Mutations in a nanobody against a Bacillus OB domain-containing protein

Target sequence: MELDEIKQYVTHLSEELRLNAVHEQHVIIGGKIVNIIPPFIKENSIFIVSIDDGIGTMNVLVSDDFMSQFKEEVVLGEYVFFEGFANVVSRSIKNEVKKDVSVFAYSLKDITKDEKVL

Starting nanobody, numbered sequentially along the chain like the target: QVQLVESGGGLVQAGGSLRLSCAASGRTFSINAMGWFRQAPGKEREFVAAITSRRGSTYYADSVKGRFTISRDNAKNTVYLQMNSLKPEDTAVYYCAALVYDDSGDGYSIYLYWGQGTQVTVSS

Backbone model:
């Protein structure tokens, strides 16, 4: 799936969101799954699913239950579209301010229904 | 680090209403969002509604839009789910969830905490 196709189904591309995200804003984002990181501590932890949309990558945070519900869709190398909200965190570590942008996803967008976002 | 206690479940007839409550305790200042999930028998736990901490933005599953309203009382660290026009397909165990972003130390950690669940049964 090419970038031009991905654009039709998302509210934001990866780097657009990284630069301009408003904390807690609604997001639909999608791309090829390039990494799935299971929780380091089993209880109360979250999977990190990294997607690549052709411009960059974005980390999507999902629960165990989400992974179970969508186990056939959320597979390394497959294209998926997440619906959720932006998580923007600024941290001060050793006199440096670091900004992290991620998406907490509560649903998948089903693009087979031809529901385009323009 | 965060504890969640649900209340307000029960038996109600179709078309009726219930209000669920979820009280949070512990390190509640680290909560980024709170919400509700539900699990019907033989199904996976599914998202119902969420409310975010800073903006108070609300998000709903399509199946409950217009019938359910999530709200928050910041003074009590409590989230509510007002469920109106209940249908038998709303029958499930409802779980409160809290998304916690903890940035103490040199990195950050993200957790999803769960309550014990409260049963909602909608009879026809």
């Amino acid at each position: 799936m090419e970038l031009d196709e991905i654009k039709q189904y998302v509210t934001h591309l990866s780097e657009e969101l990284r630069l301009n995200a408003v904390h807690e804003q609604h997001v639909i984002i999608g791309g090829k799954i390039v990494n799935i990181i299971p929780p380091f501590i089993k209880e109360n932890s979250i999977f990190i699913v990294s997607i690549d949309d052709g411009i960059g990558t974005m980390n999507v945070l999902v629960s165990d239950d989400f992974m179970s519900q969508f186990k056939e869709e959320v597979v390394l190398g497959e294209y998926v579209f997440f619906e959720g909200f932006a998580n923007v965190v600024s941290r001060s570590i050793k006199n440096e301010v670091k900004k992290d942008v991620s998406v907490f996803a509560y649903s998948l967008k089903d693009i087979t229904k031809d529901e385009k976002v323009l | 680090q965060v504890q969640l206690v649900e209340s307000g479940g029960g038996l109600v007839q179709a078309g009726g209403s219930l209000r669920l409550s979820c009280a949070a305790s512990g390190r509640t200042f680290s909560i980024n969002a709170m919400g509700w999930f539900r699990q019907a028998p033989g199904k996976e736990r599914e998202f119902v509604a969420a409310i975010t901490s800073r903006r108070g933005s609300t998000y709903y599953a399509d199946s409950v839009k217009g019938r359910f309203t999530i709200s928050r009382d910041n003074a009590k660290n409590t989230v509510y789910l007002q469920m109106n026009s209940l249908k038998p397909e709303d029958t499930a165990v409802y779980y409160c969830a809290a998304l916690v972003y903890d940035d103490s130390g040199d990195g950050y950690s993200i957790y999803l905490y769960w309550g014990q669940g409260t049963q909602v049964t909608v009879s026809s």

All complexes were modelled, so both the structures and the binding outcomes are predictions rather than measurements.

Mutant 1. In silico, D103W in CDR3 raised affinity for the target over the starting design. The aspartate had rested against target R91, whereas the tryptophan covered both V89 and R91. A broad ring probably suited the valine and the long aliphatic stem of the arginine. Binder Y108 lost touch with R91, while binder Y101 gained packing and a hydrogen bond with target N87. D103W was kept.

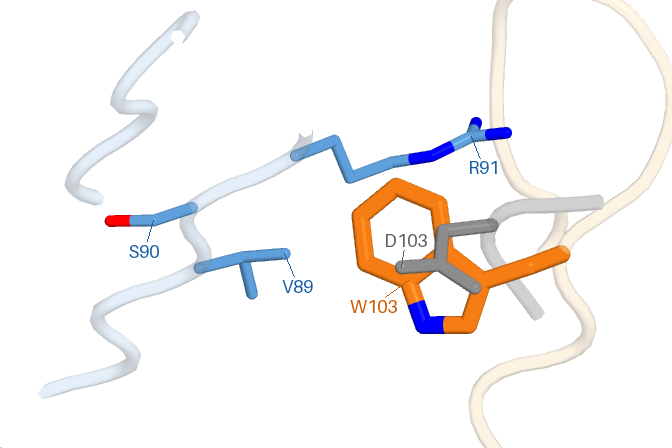
D103W near target V89, S90 and R91, with the old side chain in gray, the new one in orange and target residues in blue. Throughout, dashed lines are the polar contacts of just the one model drawn; the text goes by what most predictions agree on, which may be fewer bonds.

Mutant 2. With G105T in CDR3, predicted target engagement was comparable to that of the best design so far. The glycine had made no consistent contact, and the threonine only grazed target R91, apparently adding little. Binder L112 lost its packing against target I46 and S63. G105T was not kept.

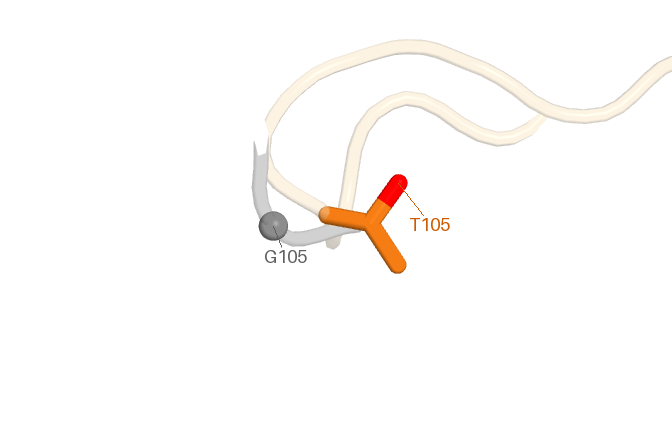
G105T, with no target residue near enough to be drawn.

Mutant 3. When Y59M was made in CDR2, the nanobody was predicted to bind better than the best design so far. The tyrosine had hydrogen-bonded to the backbone of target E24 and H26 and packed against H26, F85 and Y106. Methionine gave up the hydrogen bonds but retained the packing and reached E83 and G84, suggesting that a flexible, nonpolar chain fitted this strand surface more closely. Binder F37 and A50 also met target Y106, although binder A33, R54 and L112 lost contacts with target F85, H23 and I46, respectively. Y59M was kept.

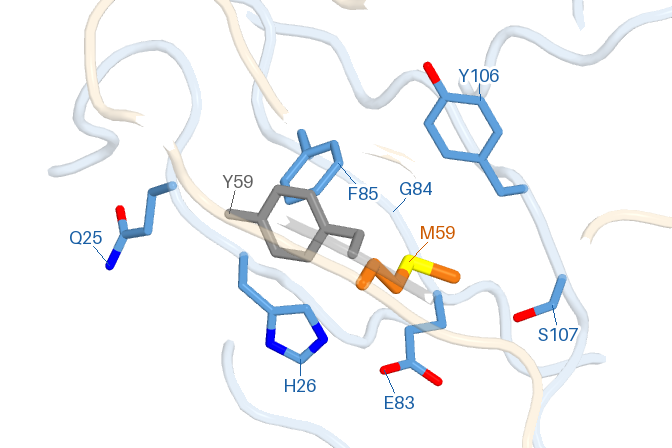
Y59M among target H26, E83, G84, F85 and Y106.

Mutant 4. The model said that Y111S in CDR3 greatly weakened the interface relative to the best design so far. The tyrosine had lain against N44 in a target loop, and with serine the nanobody had no reliable placement. Serine was probably too small to replace the ring's surface. Y111 was retained.

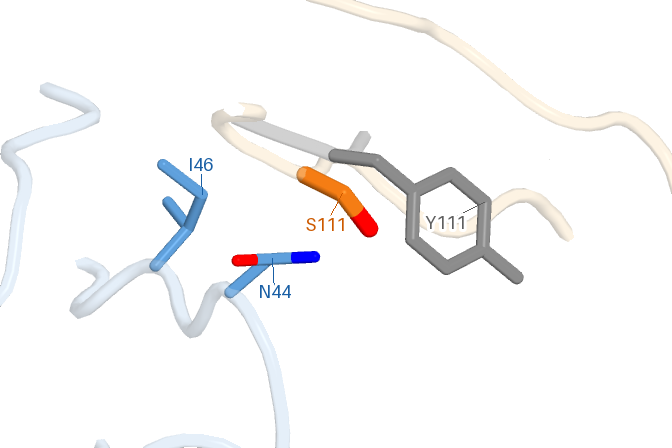
Y111S beside target N44 and I46.

Mutant 5. The L112F mutant, altered in CDR3, was predicted to bind more tightly than the best design so far. Leucine had only brushed target S63, while phenylalanine packed against S63, F104 and Y106. The larger ring plausibly filled space beside these two target aromatics. Framework residue W114 of the binder also gained contact with target D65. L112F was kept.

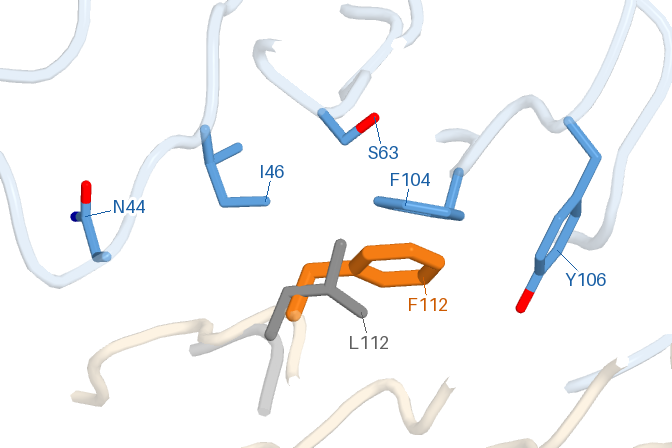
L112F near target N44, I46, S63, F104 and Y106.

Mutant 6. The binder bearing T52V/D106Y was computed to perform far worse than the best design so far. In CDR2, T52 had hydrogen-bonded to target E24 and packed against E24 and F85. In CDR3, D106 had formed a backbone hydrogen bond with target R91. The mutant could not be positioned with confidence. Valine resembles threonine in shape but lacks its hydroxyl, a plausible cost, though the added bulk of D106Y could also have been responsible. Neither mutation was kept.

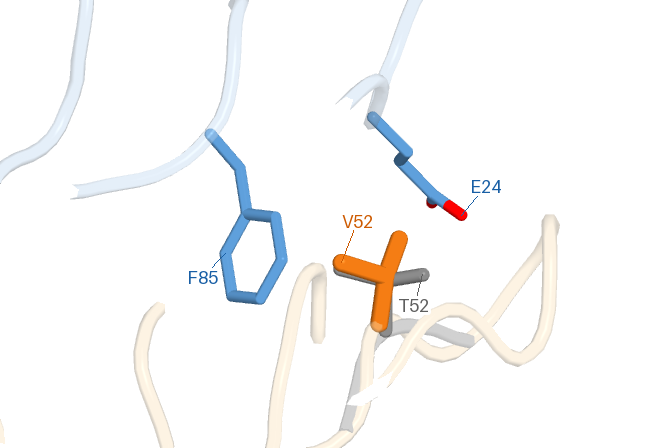
T52V near target E24 and F85, with the mutant laid onto the earlier design's pose.

Mutant 7. In silico, S57I in CDR2 sharply lowered affinity relative to the best design so far. The serine had hydrogen-bonded to the backbone of target E24 while resting against F85, and no dependable binding arrangement emerged with isoleucine. Removing the hydroxyl and adding branched bulk probably suited this polar backbone poorly. S57 was retained.

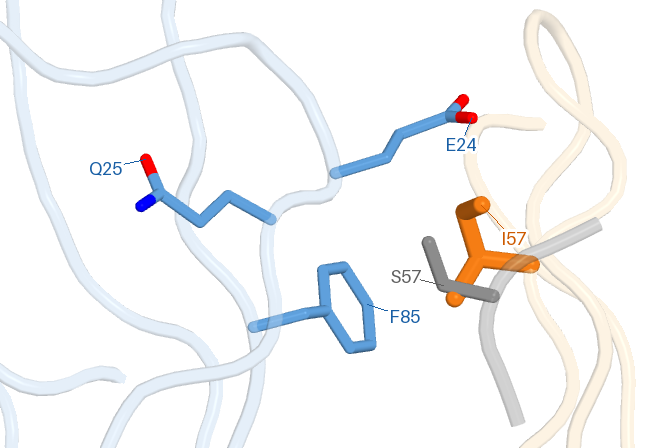
S57I beside target E24, Q25 and F85.

Mutant 8. With Y111S, now in a background containing F112, predicted engagement fell far below that of the best design so far. The tyrosine had again packed against target N44, and the serine mutant's placement was again uncertain. The neighboring phenylalanine apparently could not compensate for the missing ring. Y111 stayed.

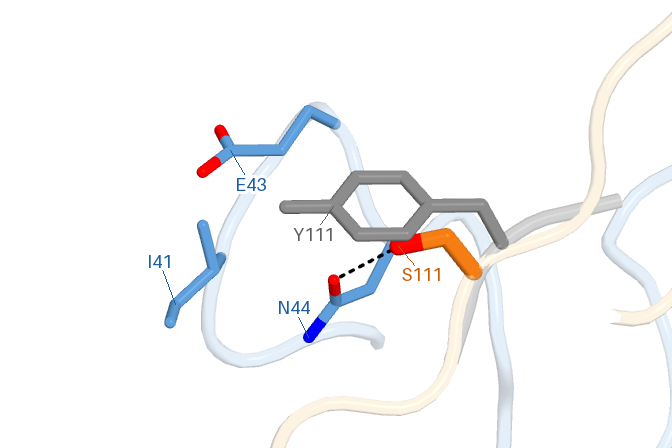
Y111S near target I41, E43 and N44.

Mutant 9. When R55Y/G107V was made, the nanobody was expected to bind better than the best design so far. In CDR2, R55 had packed against target V22 and E24. The tyrosine lay against H23 and E24 instead, preserving the backbone hydrogen bond to E24, so a positive charge seemed unnecessary here. In CDR3, G107 had skimmed target R91, and the valine made no lasting contact. Binder S53 gained a backbone hydrogen bond to E24 and binder Y108 packed against R91, while binder N32 lost a hydrogen bond to H23. Neither mutation could be credited alone, and both were kept.

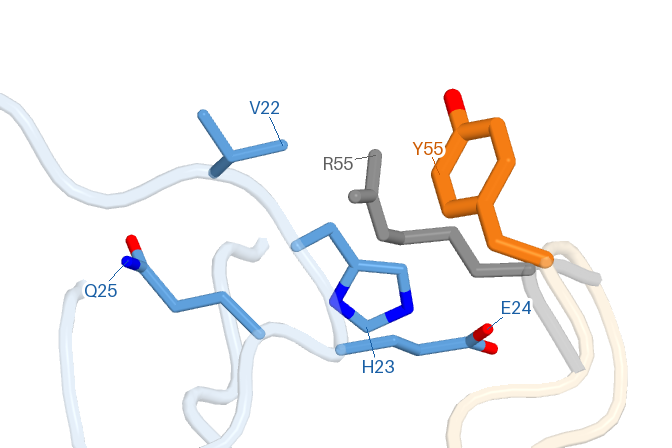
R55Y beside target V22, H23, E24 and Q25.

Mutant 10. The model said that L99E in CDR3 severely weakened the interface compared with the best design so far. Leucine had packed against target F104, and the glutamate mutant found no convincing position. Burying a carboxylate beside a nonpolar ring would likely be costly. L99 was retained.

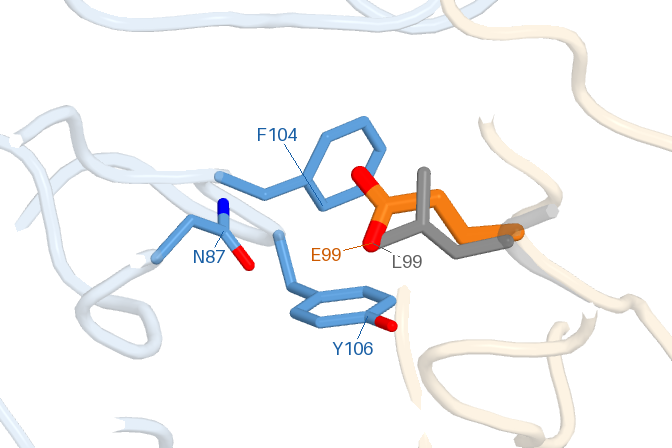
L99E near target N87, F104 and Y106, with the mutant laid onto the earlier design's pose.

Mutant 11. The S57G/I110Y mutant was predicted to bind much less tightly than the best design so far. In CDR2, glycine lost the serine's hydrogen bond to the target E24 backbone and scarcely reached F85. In CDR3, I110 had touched target I46, and tyrosine extended this to L61 and F104. Binder M59 gained target S107 and binder F112 gained I46, but the binder's F37, M59 and Y101 lost interactions with target Y106, H26 and N87, respectively. As with S57I, the missing hydroxyl was a plausible cause, though I110Y could have contributed. Neither mutation was kept.

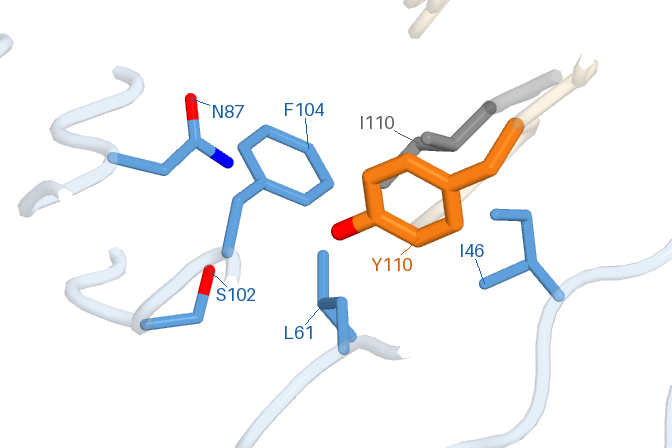
I110Y among target I46, L61, N87, S102 and F104.

Mutant 12. The binder bearing G56N/Y108W was computed to fall well short of the best design so far. Position 56 in CDR2 only grazed target E24, whether glycine or asparagine. In CDR3, Y108 had packed against target V89 and R91, but tryptophan held no stable contact, and binder Y101 also left V89. Binder R45 gained a backbone hydrogen bond with target Q69, while binder D62 came close to the like-charged target E115. The lost packing may have mattered, but the mutations were not tested separately. Neither was kept.

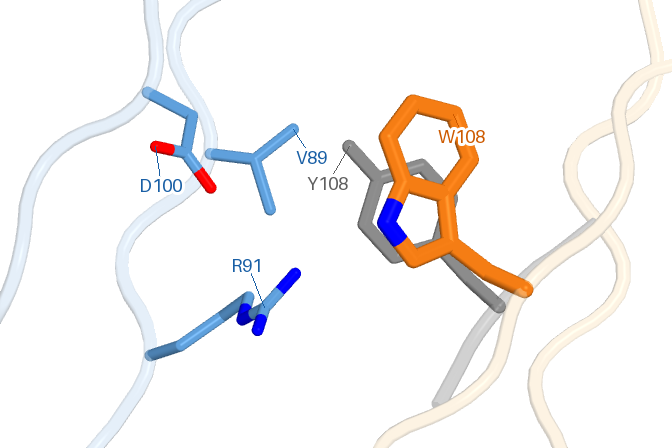
Y108W near target V89, R91 and D100.

Mutant 13. In silico, Y108P in CDR3 lowered affinity relative to the best design so far. Proline gave up the tyrosine's packing on target V89 and R91 and only brushed D100. Binder Y101 traded its hydrogen bond with target N87 for one with D100 and met F104, which binder F112 no longer touched. Binder W103 reached target K98. Losing the aromatic ring and constraining the backbone probably rearranged the loop unfavorably. Y108 was retained.

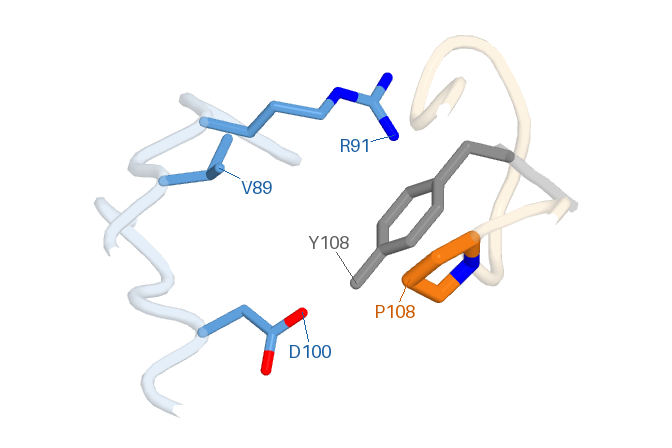
Y108P near target V89, R91 and D100.

Mutant 14. With Y101D in CDR3, predicted engagement was greatly reduced from that of the best design so far. The tyrosine had hydrogen-bonded to target N87 and packed against N87 and V89, whereas the aspartate mutant could not be placed reliably. A short, charged side chain probably could neither span that distance nor cover the valine. Y101 was retained.

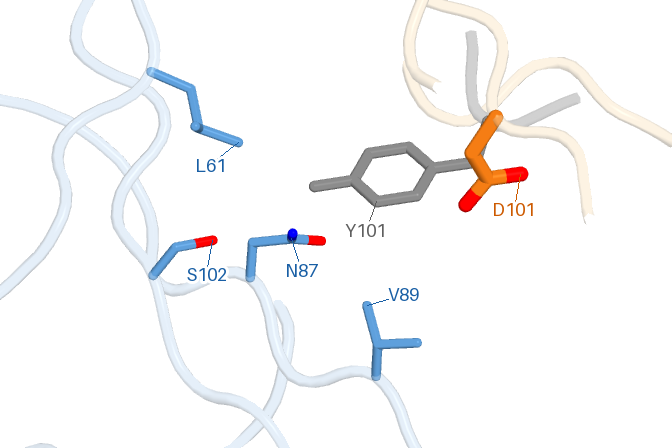
Y101D among target L61, N87, V89 and S102.

Mutant 15. When S53G was made in CDR2, the nanobody was predicted to bind far worse than the best design so far. The serine's backbone hydrogen bond with target E24 gave way to a glancing contact. Binder S57, M59 and F112 lost packing against target F85, G84 and Y106, respectively, although binder R45 gained a backbone hydrogen bond with Q69. Glycine can make the same backbone bonds as serine, so added loop flexibility was a possible explanation. S53 was retained.

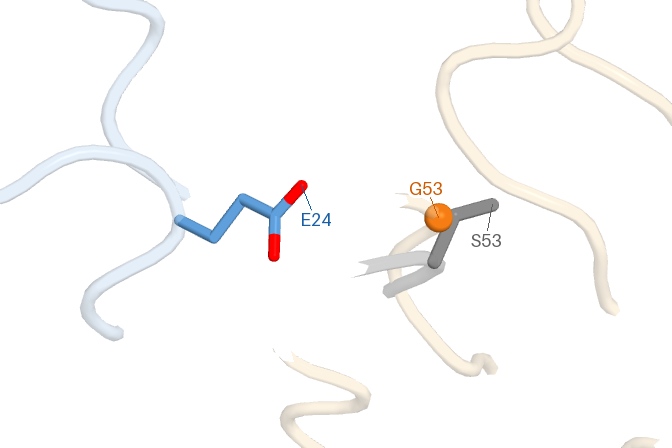
S53G beside target E24.

Mutant 16. The model said that Y108F/F112R, both in CDR3, left a much weaker interface than in the best design so far. Y108 had packed against target V89 and R91. F112 had formed a backbone-to-backbone hydrogen bond with target N44 and packed against S63, F104 and Y106. No trustworthy arrangement was found for the mutant. Placing arginine's charge beside the target aromatics seemed the harsher change, but removal of the Y108 hydroxyl could not be excluded as a cause. Neither mutation was kept.

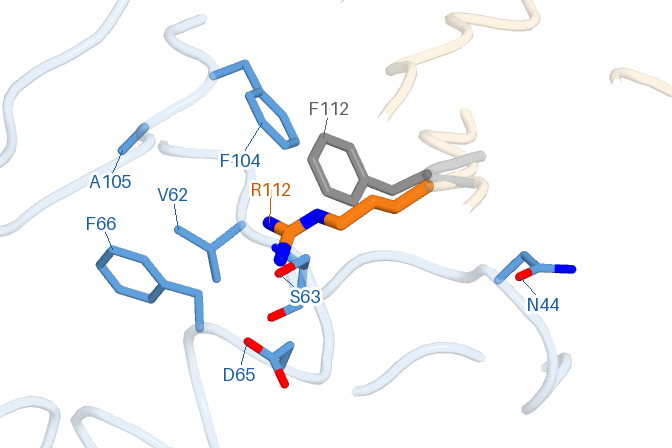
F112R near target N44, S63, D65 and F104, with the mutant laid onto the earlier design's pose.

The best design overall carried R55Y/Y59M/D103W/G107V/L112F. It was predicted to bind far better than the starting nanobody, and its interface was modelled with confidence.

Final sequence: QVQLVESGGGLVQAGGSLRLSCAASGRTFSINAMGWFRQAPGKEREFVAAITSRYGSTMYADSVKGRFTISRDNAKNTVYLQMNSLKPEDTAVYYCAALVYDWSGDVYSIYFYWGQGTQVTVSS

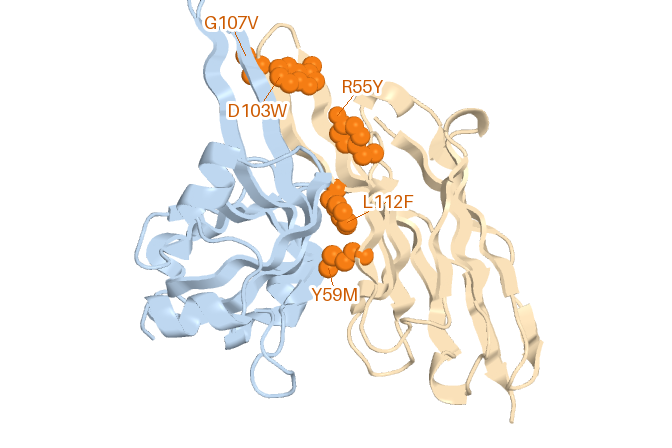
The whole final complex, with the target in pale blue, the binder in pale orange and side chains that differ from the start as orange spheres.

The predictions favored nonpolar and aromatic side chains across the target's strands. Binder position 59 suited a flexible methionine over target H26, E83, G84, F85 and Y106, and position 112 suited phenylalanine against S63, F104 and Y106, with binder L99 also on F104. Around target N87, V89 and R91, the preferred binder residues were Y101, W103 and Y108. Binder Y111 was favored against the target loop at N44.

Target E24 appeared to need hydrogen bonds from CDR2, supplied by the small hydroxyl-bearing T52 and S57 and the backbone of binder residues 53 to 55. Y55 was favored together with V107, their separate contributions unresolved.

The predictions argued against acidic residues at binder positions 99 and 101, serine at 111, proline at 108, glycine at 53 and isoleucine at 57. They also cautioned against removing the hydroxyl at 52, or placing tryptophan at 108 or arginine at 112, although those mutations were tested only in pairs.